# Fitting a Nanobody to a Winged Helix-Turn-Helix Domain

Burying a nonpolar group releases ordered water, but burying a charge costs energy unless a partner replaces that water. A site that mixes the two poses a problem for every side chain that approaches it. Our target, a winged helix-turn-helix domain-containing protein from Planctomycetia, has such a site, with proline, methionine and valine lying among lysines and acidic residues.

Target sequence: MAKKTATVPCLTSIGETAGAIWRALSKNGPMTMTKLIKDLGEQRDQVMLGLGWLARENKIDIVEDKRSRVVSLT

The starting nanobody (VHH): QVQLVESGGALVQPGGSLRLSCAASGFTINTYLSRWYRQAPGKEREWVAGMTPKGGRTSYEDSVKGRFTISRDDARNTVYLQMNSLKPEDTAVYYCNVLDDDEYWGQGTQVTVSS

Here is the predicted structure of the unmutated complex.
């Protein structure tokens, strides 16, 4: 297991996560937040930052359900 | 125990219409995110349409917008895909999919659009 040898700047890291989210939604269509986090394999907090990036850019909709949240492209 | 069964696939001429059905058993379909996918020969499976569990939002892949409509009949526990103005490029096996904590797929139904 490689140790931490380089630090990715915060904005770059969030942007990469946002890109990964966008690609997943483009390929799979709407996804529950739980499935999205699982499929990306990233920490929940990082995925939430990426979702915030996309939401600020008006690229996603998030619909709350009593069981889960559904994320889709606009 | 959980089962999704698609039906309604057929051979149809360009410009025609079809309605696909996806009947769910073993669970209540309106608690799941419902999706339709399709896979043409030699291609990857692609998303076509989606509907949120409570039915408040629907979404579509760009090439089918305005032609396809996803809907649901809760009394019949069934999701539909109404396909209008069909084109040869819509030829594919169509799959029903549902998602919450688990993901389930139907067996697929063949749609062929050819003159």
């Amino acid at each position: 297991m490689a140790k931490k040898t380089a630090t990715v700047p915060c904005l770059t890291s969030i942007g990469e996560t946002a890109g990964a989210i966008w690609r997943a939604l483009s390929k799979n269509g709407p996804m529950t937040m739980t499935k999205l986090i699982k499929d990306l394999g990233e920490q929940r907090d990082q995925v939430m930052l990426g979702l915030g990036w996309l939401a600020r850019e008006n690229k996603i909709d998030i619909v709350e359900d009593k069981r889960s949240r559904v994320v889709s492209l606009t | 125990q959980v089962q999704l069964v698609e039906s309604g696939g057929a051979l149809v001429q360009p410009g025609g219409s079809l309605r696909l059905s996806c009947a769910a058993s073993g669970f209540t379909i309106n608690t799941y995110l419902s999706r339709w996918y399709r896979q043409a020969p030699g291609k990857e499976r692609e998303w076509v349409a989606g509907m949120t569990p409570k039915g408040g939002r629907t979404s579509y892949e760009d090439s089918v917008k305005g032609r396809f409509t996803i809907s649901r009949d809760d009394a019949r526990n069934t999701v539909y895909l109404q396909m209008n103005s069909l084109k040869p490029e819509d030829t594919a096996v169509y799959y029903c999919n549902v998602l919450d904590d688990d993901e389930y797929w139907g067996q697929g139904t063949q749609v062929t659009v050819s003159s």

Numbering is sequential along each chain and follows no antibody scheme. Each candidate carries mutations made on the incumbent, the best design so far, and is compared with it. All structures and effects come from comparing computationally predicted complexes, and none is measured.

## T52S/L99F

In the binder, Thr52 of CDR2 rests on the target's Val70, and Leu99 of CDR3 on the target's Thr32 and Lys35. With serine and phenylalanine in their places, the candidate is predicted to bind far worse and is discarded. No reliable complex emerges, so we cannot tell whether the lost methyl group or the added ring is responsible.

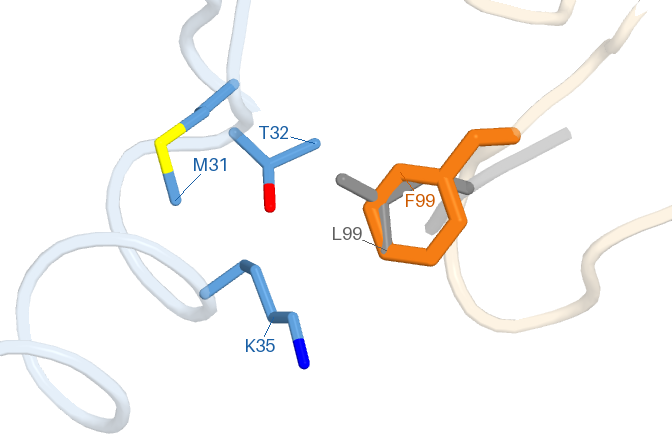
L99F beside target Met31, Thr32 and Lys35, with the old side chain gray, the new one orange and target residues blue. These views use one predicted model apiece and draw its polar contacts as dashes; a bond that most other predictions lack is treated as absent in the text.

## R57H/S59Y

Both mutations lie in CDR2. Arg57 forms a salt bridge with the target's Asp61 and touches its Val63, while Ser59 only grazes its Pro30. Computed binding goes up, and this candidate becomes the incumbent.

His57 keeps Val63 but gives up the salt bridge. Tyr59 spreads over the target's Pro30, Val70 and Ser72, and the binder's Leu33 gains target Thr32. Covering nonpolar surface with a ring plausibly outweighs an exposed ion pair, although neither mutation is tested alone.

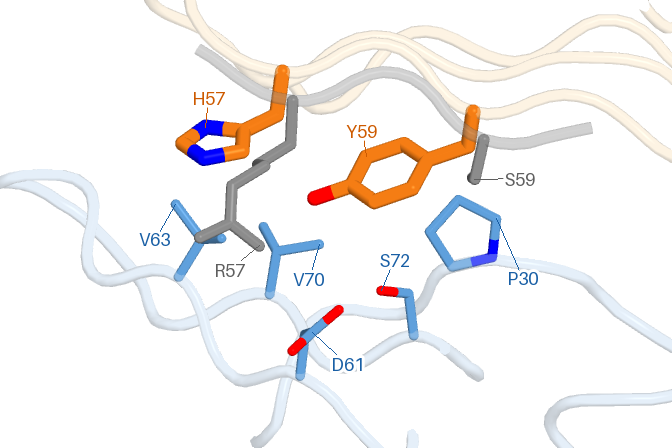
R57H/S59Y with target Pro30, Asp61, Val63, Val70 and Ser72.

## Y32D/E103L

The binder's Tyr32, in CDR1, has no lasting contact with the target, whereas Glu103 in CDR3 pairs with target Lys35. The candidate underperforms badly in silico and finds no dependable docking position. Leucine cannot balance the lysine's charge, and aspartate may also unsettle CDR1.

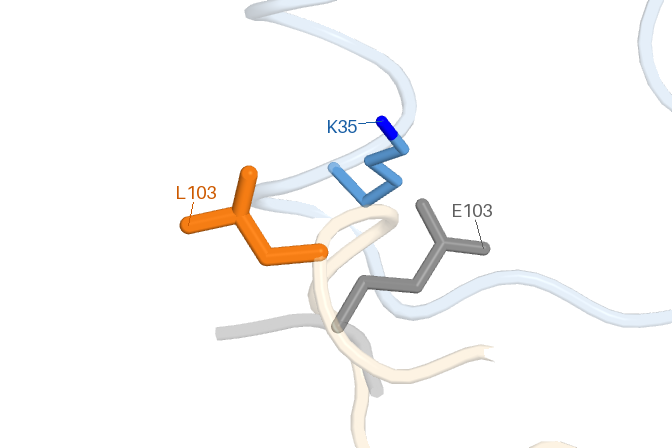
E103L near target Lys35, with the variant overlaid on the earlier design's pose.

## T31Y/G50Q

The binder's Thr31, in CDR1, makes no consistent contact, and Gly50 in CDR2 just brushes target Pro30. Predicted affinity is much lower after both are enlarged. The placement of the nanobody becomes uncertain. Glutamine may crowd the proline where glycine leaves room, but the tyrosine could contribute too.

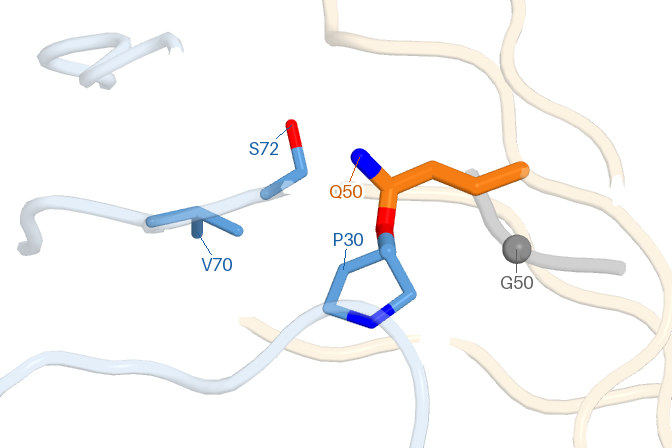
G50Q with target Pro30, Val70 and Ser72.

## L33Q

Leu33 in CDR1 nestles against the target's Pro30, Met31, Thr32 and Val70. Changing it alone to glutamine sends computed binding sharply down, leaving no trustworthy pose. Glutamine is of broadly similar size, so the likely problem is a polar amide, short of hydrogen-bond partners, on a largely nonpolar patch.

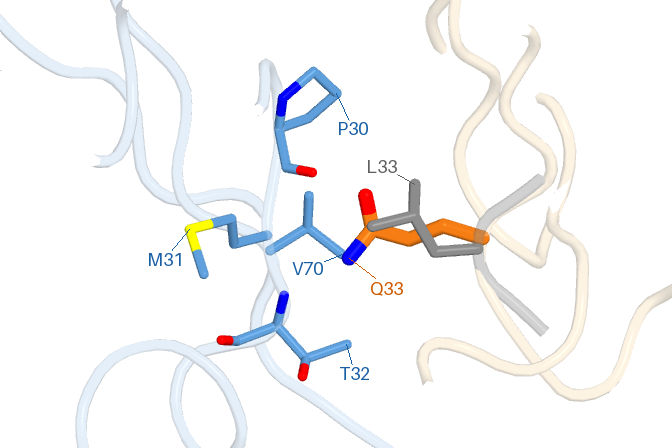
L33Q overlaid on the earlier design's pose, with target Pro30, Met31, Thr32 and Val70.

## P53A

Pro53 in CDR2 leans on the target's Asp65. The alanine candidate outperforms the incumbent in silico and replaces it.

Ala53 hydrogen-bonds to Asp65 through its backbone and touches target Lys66. The binder's Glu44 gains a salt bridge to target Lys27, while Leu33 loses target Thr32 and Thr52 loses target Val70. Proline lacks an amide hydrogen and restricts the backbone, so removing it probably lets the loop make the new bond.

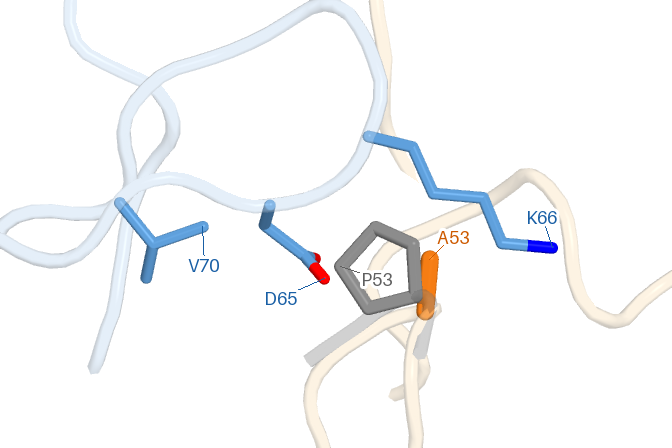
P53A with target Asp65, Lys66 and Val70.

## L33W

The binder's Leu33, now touching target Pro30, Met31 and Val70, becomes tryptophan. The candidate is predicted to bind much worse, and no credible complex forms. Together with L33Q, this suggests that the position needs both nonpolar character and moderate size, since an indole is probably too bulky.

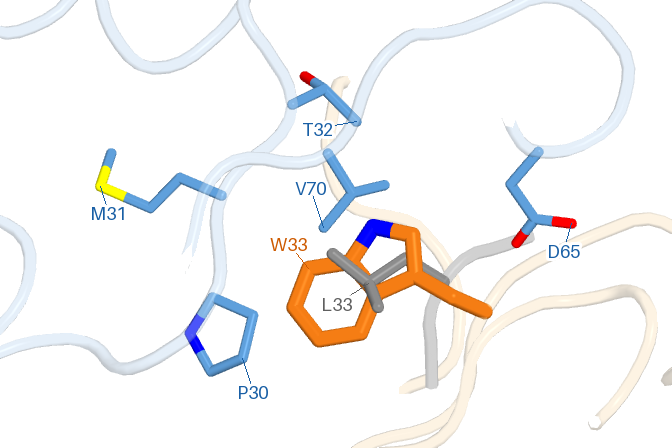
L33W with target Pro30, Met31, Thr32, Asp65 and Val70.

## K54D/L99V

Lys54 in CDR2 lies against the target's Asp65 and Lys66, with a backbone hydrogen bond to Asp65. Leu99 covers target Met31, Thr32 and Lys35. Predicted affinity is higher, and both mutations are carried forward.

Asp54 keeps the backbone bond and the Lys66 contact, while Val99 retains only Lys35. The binder's Leu33 regains target Thr32, Thr52 and Tyr59 settle onto target Val70, and Asp100 loses its salt bridge with target Arg67. Removing a positive charge beside Lys66 may help, though Asp54 now sits near the like-charged Asp65. Alternatively, the smaller valine may allow closer seating.

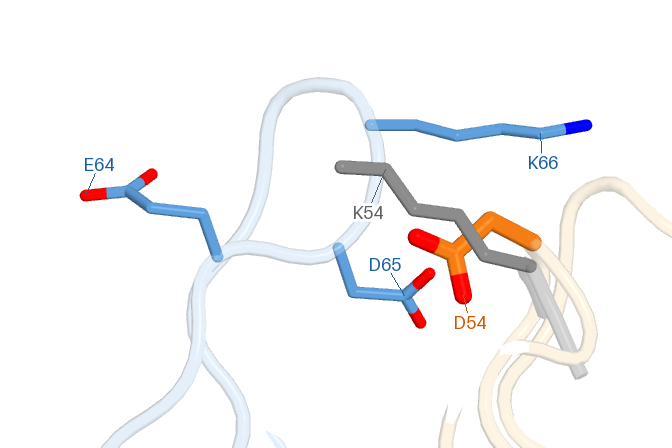
K54D with target Glu64, Asp65 and Lys66.

## G50F/D102Y

The binder's Gly50 skims target Pro30, and Asp102 in CDR3 forms a salt bridge with target Lys38. With aromatic residues at both positions, computed binding goes down steeply.

Phe50 reaches Pro30, but Leu33 loses target Pro30 and Met31, and the binder's Arg35 loses its hydrogen bond to the Pro30 backbone. Tyr102 finds no stable partner. The new ring at 50 seems to displace better contacts than it makes.

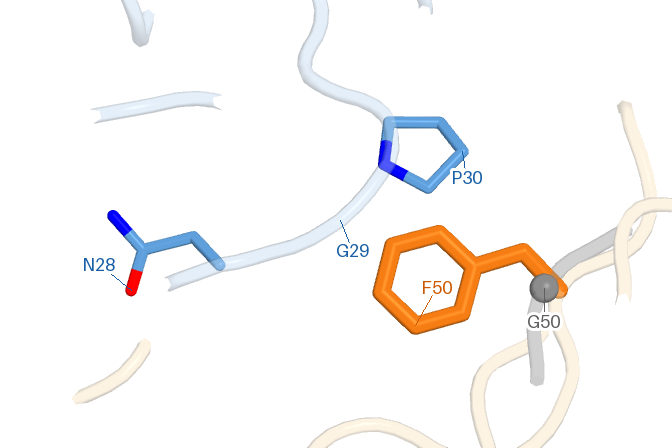
G50F with target Asn28, Gly29 and Pro30.

## R35L/D54L

Arg35 in CDR1 touches target Pro30 and hydrogen-bonds to its backbone. The binder's Asp54 bonds to target Asp65 through its main chain and touches target Lys66. The double-leucine candidate underperforms in silico.

Leu54 preserves those contacts, whereas Leu35 touches Pro30 without a hydrogen bond. Val99 gains target Thr32, but Leu33 slips off Pro30, and Thr52 and Tyr59 leave target Val70. Losing the arginine's anchor may loosen the surrounding fit.

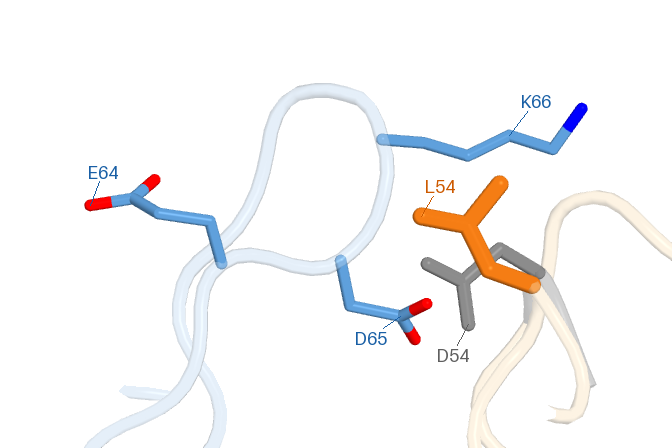
D54L with target Glu64, Asp65 and Lys66.

## Y59N/E103G

The binder's Tyr59 covers target Pro30, Val70 and Ser72, and Glu103 forms a salt bridge with target Lys35. Predicted affinity is far lower for this pair.

Asn59 offers only a hydrogen bond to Ser72, and Gly103 has no steady contact. The binder's Leu33, Asp54 and Val99 also lose target Thr32, Lys66 and Lys35, respectively. One polar bond apparently cannot replace both a ring and an ion pair.

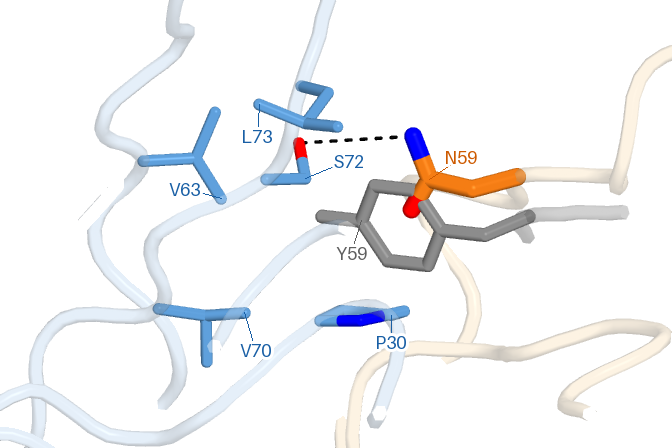
Y59N with target Pro30, Val63, Val70, Ser72 and Leu73.

## D54R/D100A

The binder's Asp54 sits by target Asp65 and Lys66, and Asp100 in CDR3 makes a backbone hydrogen bond with target Thr32. This candidate is predicted to bind worse.

Arg54 keeps the backbone bond but forms no salt bridge with Asp65, and Ala100 disengages. The binder's Arg35 and Val99 gain target Asn28 and Thr32, while Thr52 and Tyr59 lose target Val70. Either a positive charge near Lys66 or the lost CDR3 bond could explain the decline.

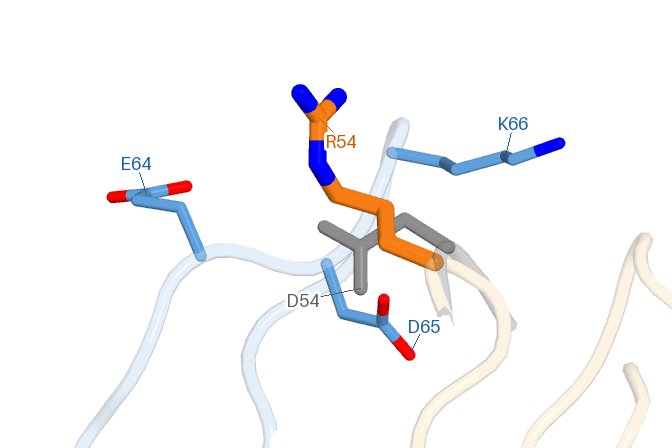
D54R with target Glu64, Asp65 and Lys66.

## Y59R/V99Q

Here the binder's Tyr59, lying on target Pro30, Val70 and Ser72, changes along with Val99, which touches target Lys35. Computed binding goes down by a wide margin.

Yet polar contacts multiply. Arg59 keeps Pro30, pairs with target Asp61 and bonds to Ser72, while Gln99 bonds to the target's Thr32 backbone. Position 59 no longer covers Val70, however, and the new bonds may not repay the cost of stripping water from polar groups.

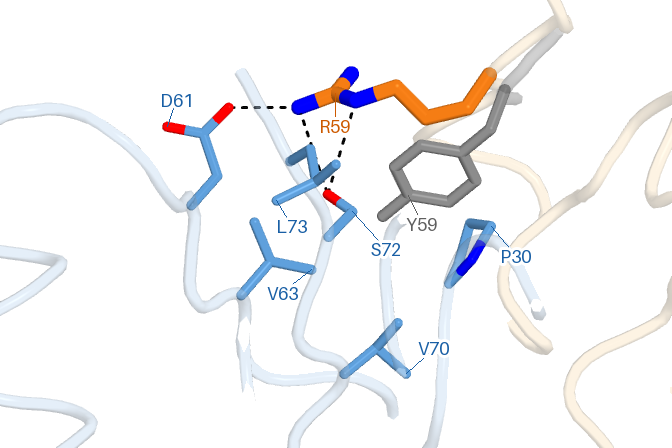
Y59R with target Pro30, Asp61, Val63, Val70, Ser72 and Leu73.

## R35L/V99I

The binder's Arg35 holds the target's Pro30 backbone, and Val99 meets target Lys35. With leucine and isoleucine there, predicted affinity is lower.

Both still touch their partners, but the hydrogen bond is gone. Leu33 loses Pro30, Tyr59 loses target Val70, and Asp100 trades target Thr32 for Arg67. Similar losses accompany R35L/D54L, which points toward the shared R35L without isolating it.

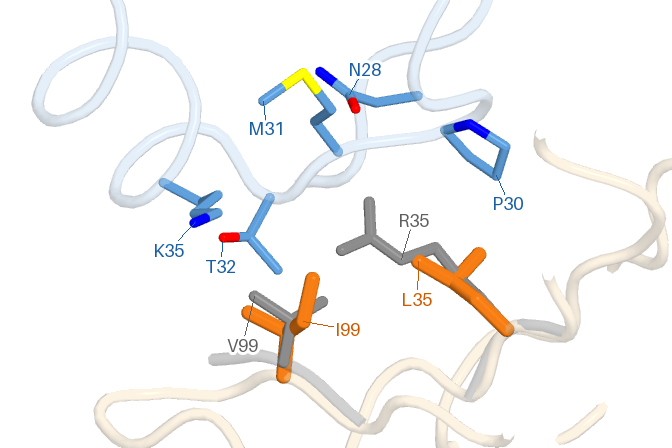
R35L/V99I with target Asn28, Pro30, Met31, Thr32 and Lys35.

## D102T

The binder's Asp102, paired with target Lys38, becomes threonine. Computed binding is essentially unchanged, and the incumbent stays.

Thr102 only grazes target Lys35 and Lys38, and Ala53 loses target Lys66. The salt bridge appears dispensable, perhaps because water competes well for these charges. That also makes G50F the likelier culprit in G50F/D102Y.

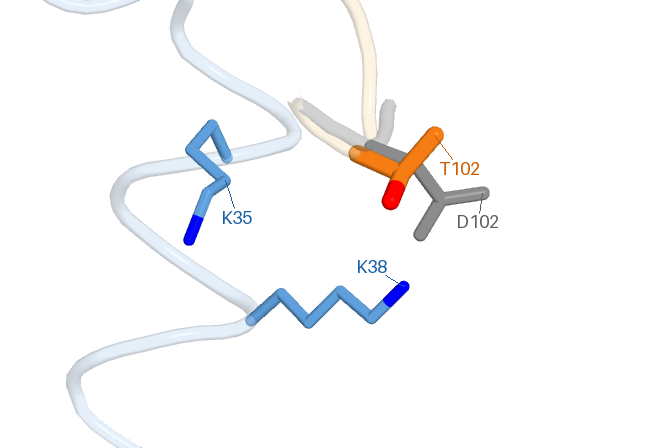
D102T with target Lys35 and Lys38.

## R35H/T52D

The binder's Arg35 bonds to target Pro30, and Thr52 touches target Asp65 and Val70. The candidate underperforms heavily in silico.

His35 preserves the hydrogen bond, but Asp52 leaves Val70 and places its negative charge near Asp65. Tyr59 also loses Val70, and Asp100 loses target Thr32. Repulsion and poorer nonpolar coverage are plausible causes, though histidine may share the blame.

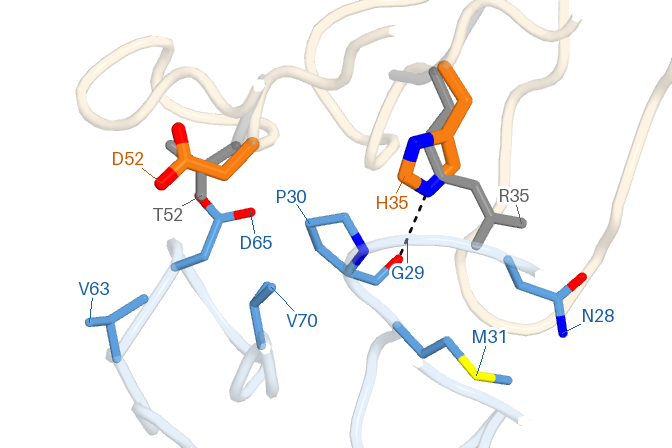
R35H/T52D with target Asn28, Gly29, Pro30, Met31, Val63, Asp65 and Val70.

## R35H/Y59N

This candidate alters the binder's Arg35 and Tyr59, which both touch target Pro30, with the tyrosine extending to Val70 and Ser72. It is predicted to bind far worse.

His35 again keeps the backbone bond, while Asn59 reaches only Pro30. Every candidate that removes Tyr59 fares much worse, suggesting that the ring matters, although each carries a second mutation.

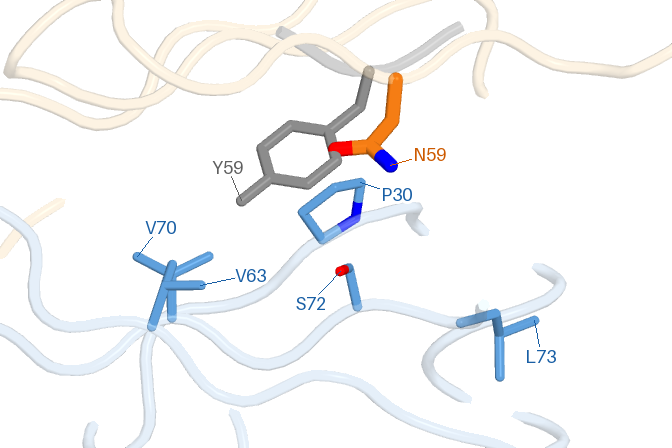
Y59N with target Pro30, Val63, Val70, Ser72 and Leu73.

## G50N/D102R

The binder's Gly50 lies at the edge of target Pro30, and Asp102 pairs with target Lys38. Predicted affinity is much lower with asparagine and arginine.

Asn50 presses on Pro30, Thr52 and Tyr59 lose target Val70, and Arg102 has no stable contact. Crowding at position 50 would fit all the substitutions tried there, but a positive charge near the target's lysines may add to the penalty.

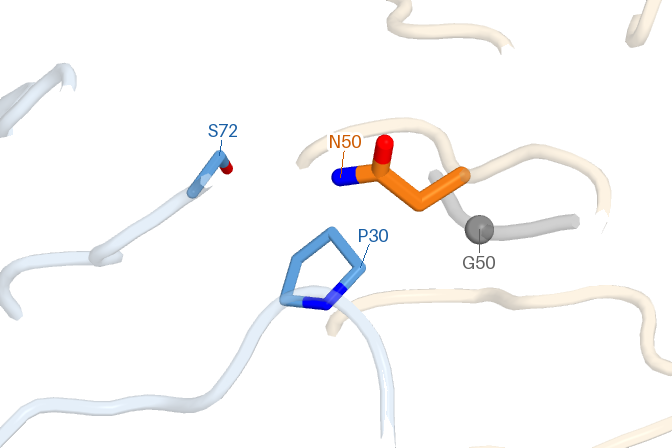
G50N with target Pro30 and Ser72.

## The resulting design

The best design carries P53A/K54D/R57H/S59Y/L99V. It is predicted to bind far better than the starting nanobody, and its interface is modelled with confidence.

Its sequence: QVQLVESGGALVQPGGSLRLSCAASGFTINTYLSRWYRQAPGKEREWVAGMTADGGHTYYEDSVKGRFTISRDDARNTVYLQMNSLKPEDTAVYYCNVVDDDEYWGQGTQVTVSS

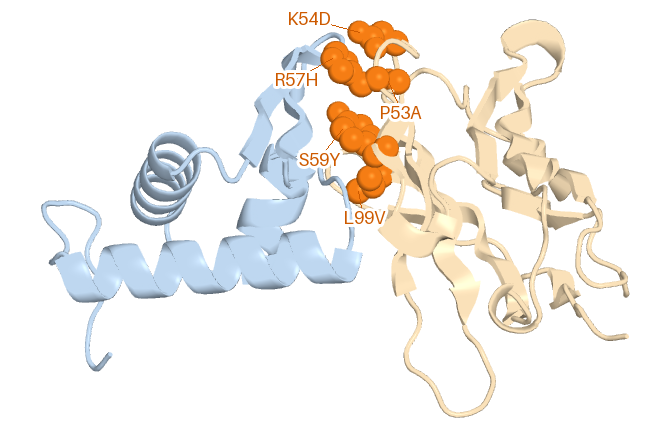
The whole final complex, with the target pale blue, the binder pale orange and side chains that differ from the start as orange spheres.

## What this target wants

The predictions favor close coverage of the target's Pro30 and Val70. The binder needs a medium-sized nonpolar residue at 33, where leucine beats both glutamine and tryptophan. Paired mutations also support an aromatic ring at 59, threonine at 52 and the room left by Gly50.

Around that patch, the modelled interface relies on backbone hydrogen bonds. The binder's Arg35 and framework Tyr37 hold the main chain of target Pro30 and Asn28, with framework Trp47 packed alongside. Ala53, favored over proline, joins Asp54 in bonding to target Asp65, and Asp100 bonds to target Thr32.

Charge pairs appear unequal. The binder's Glu103, opposite target Lys35, seems worth keeping alongside a compact Val99, whereas the bridges to target Lys38 and Asp61 look expendable. The predictions argue against adding bulk at 33 or 50, placing an acid at 52, or trading nonpolar coverage for extra polar contacts.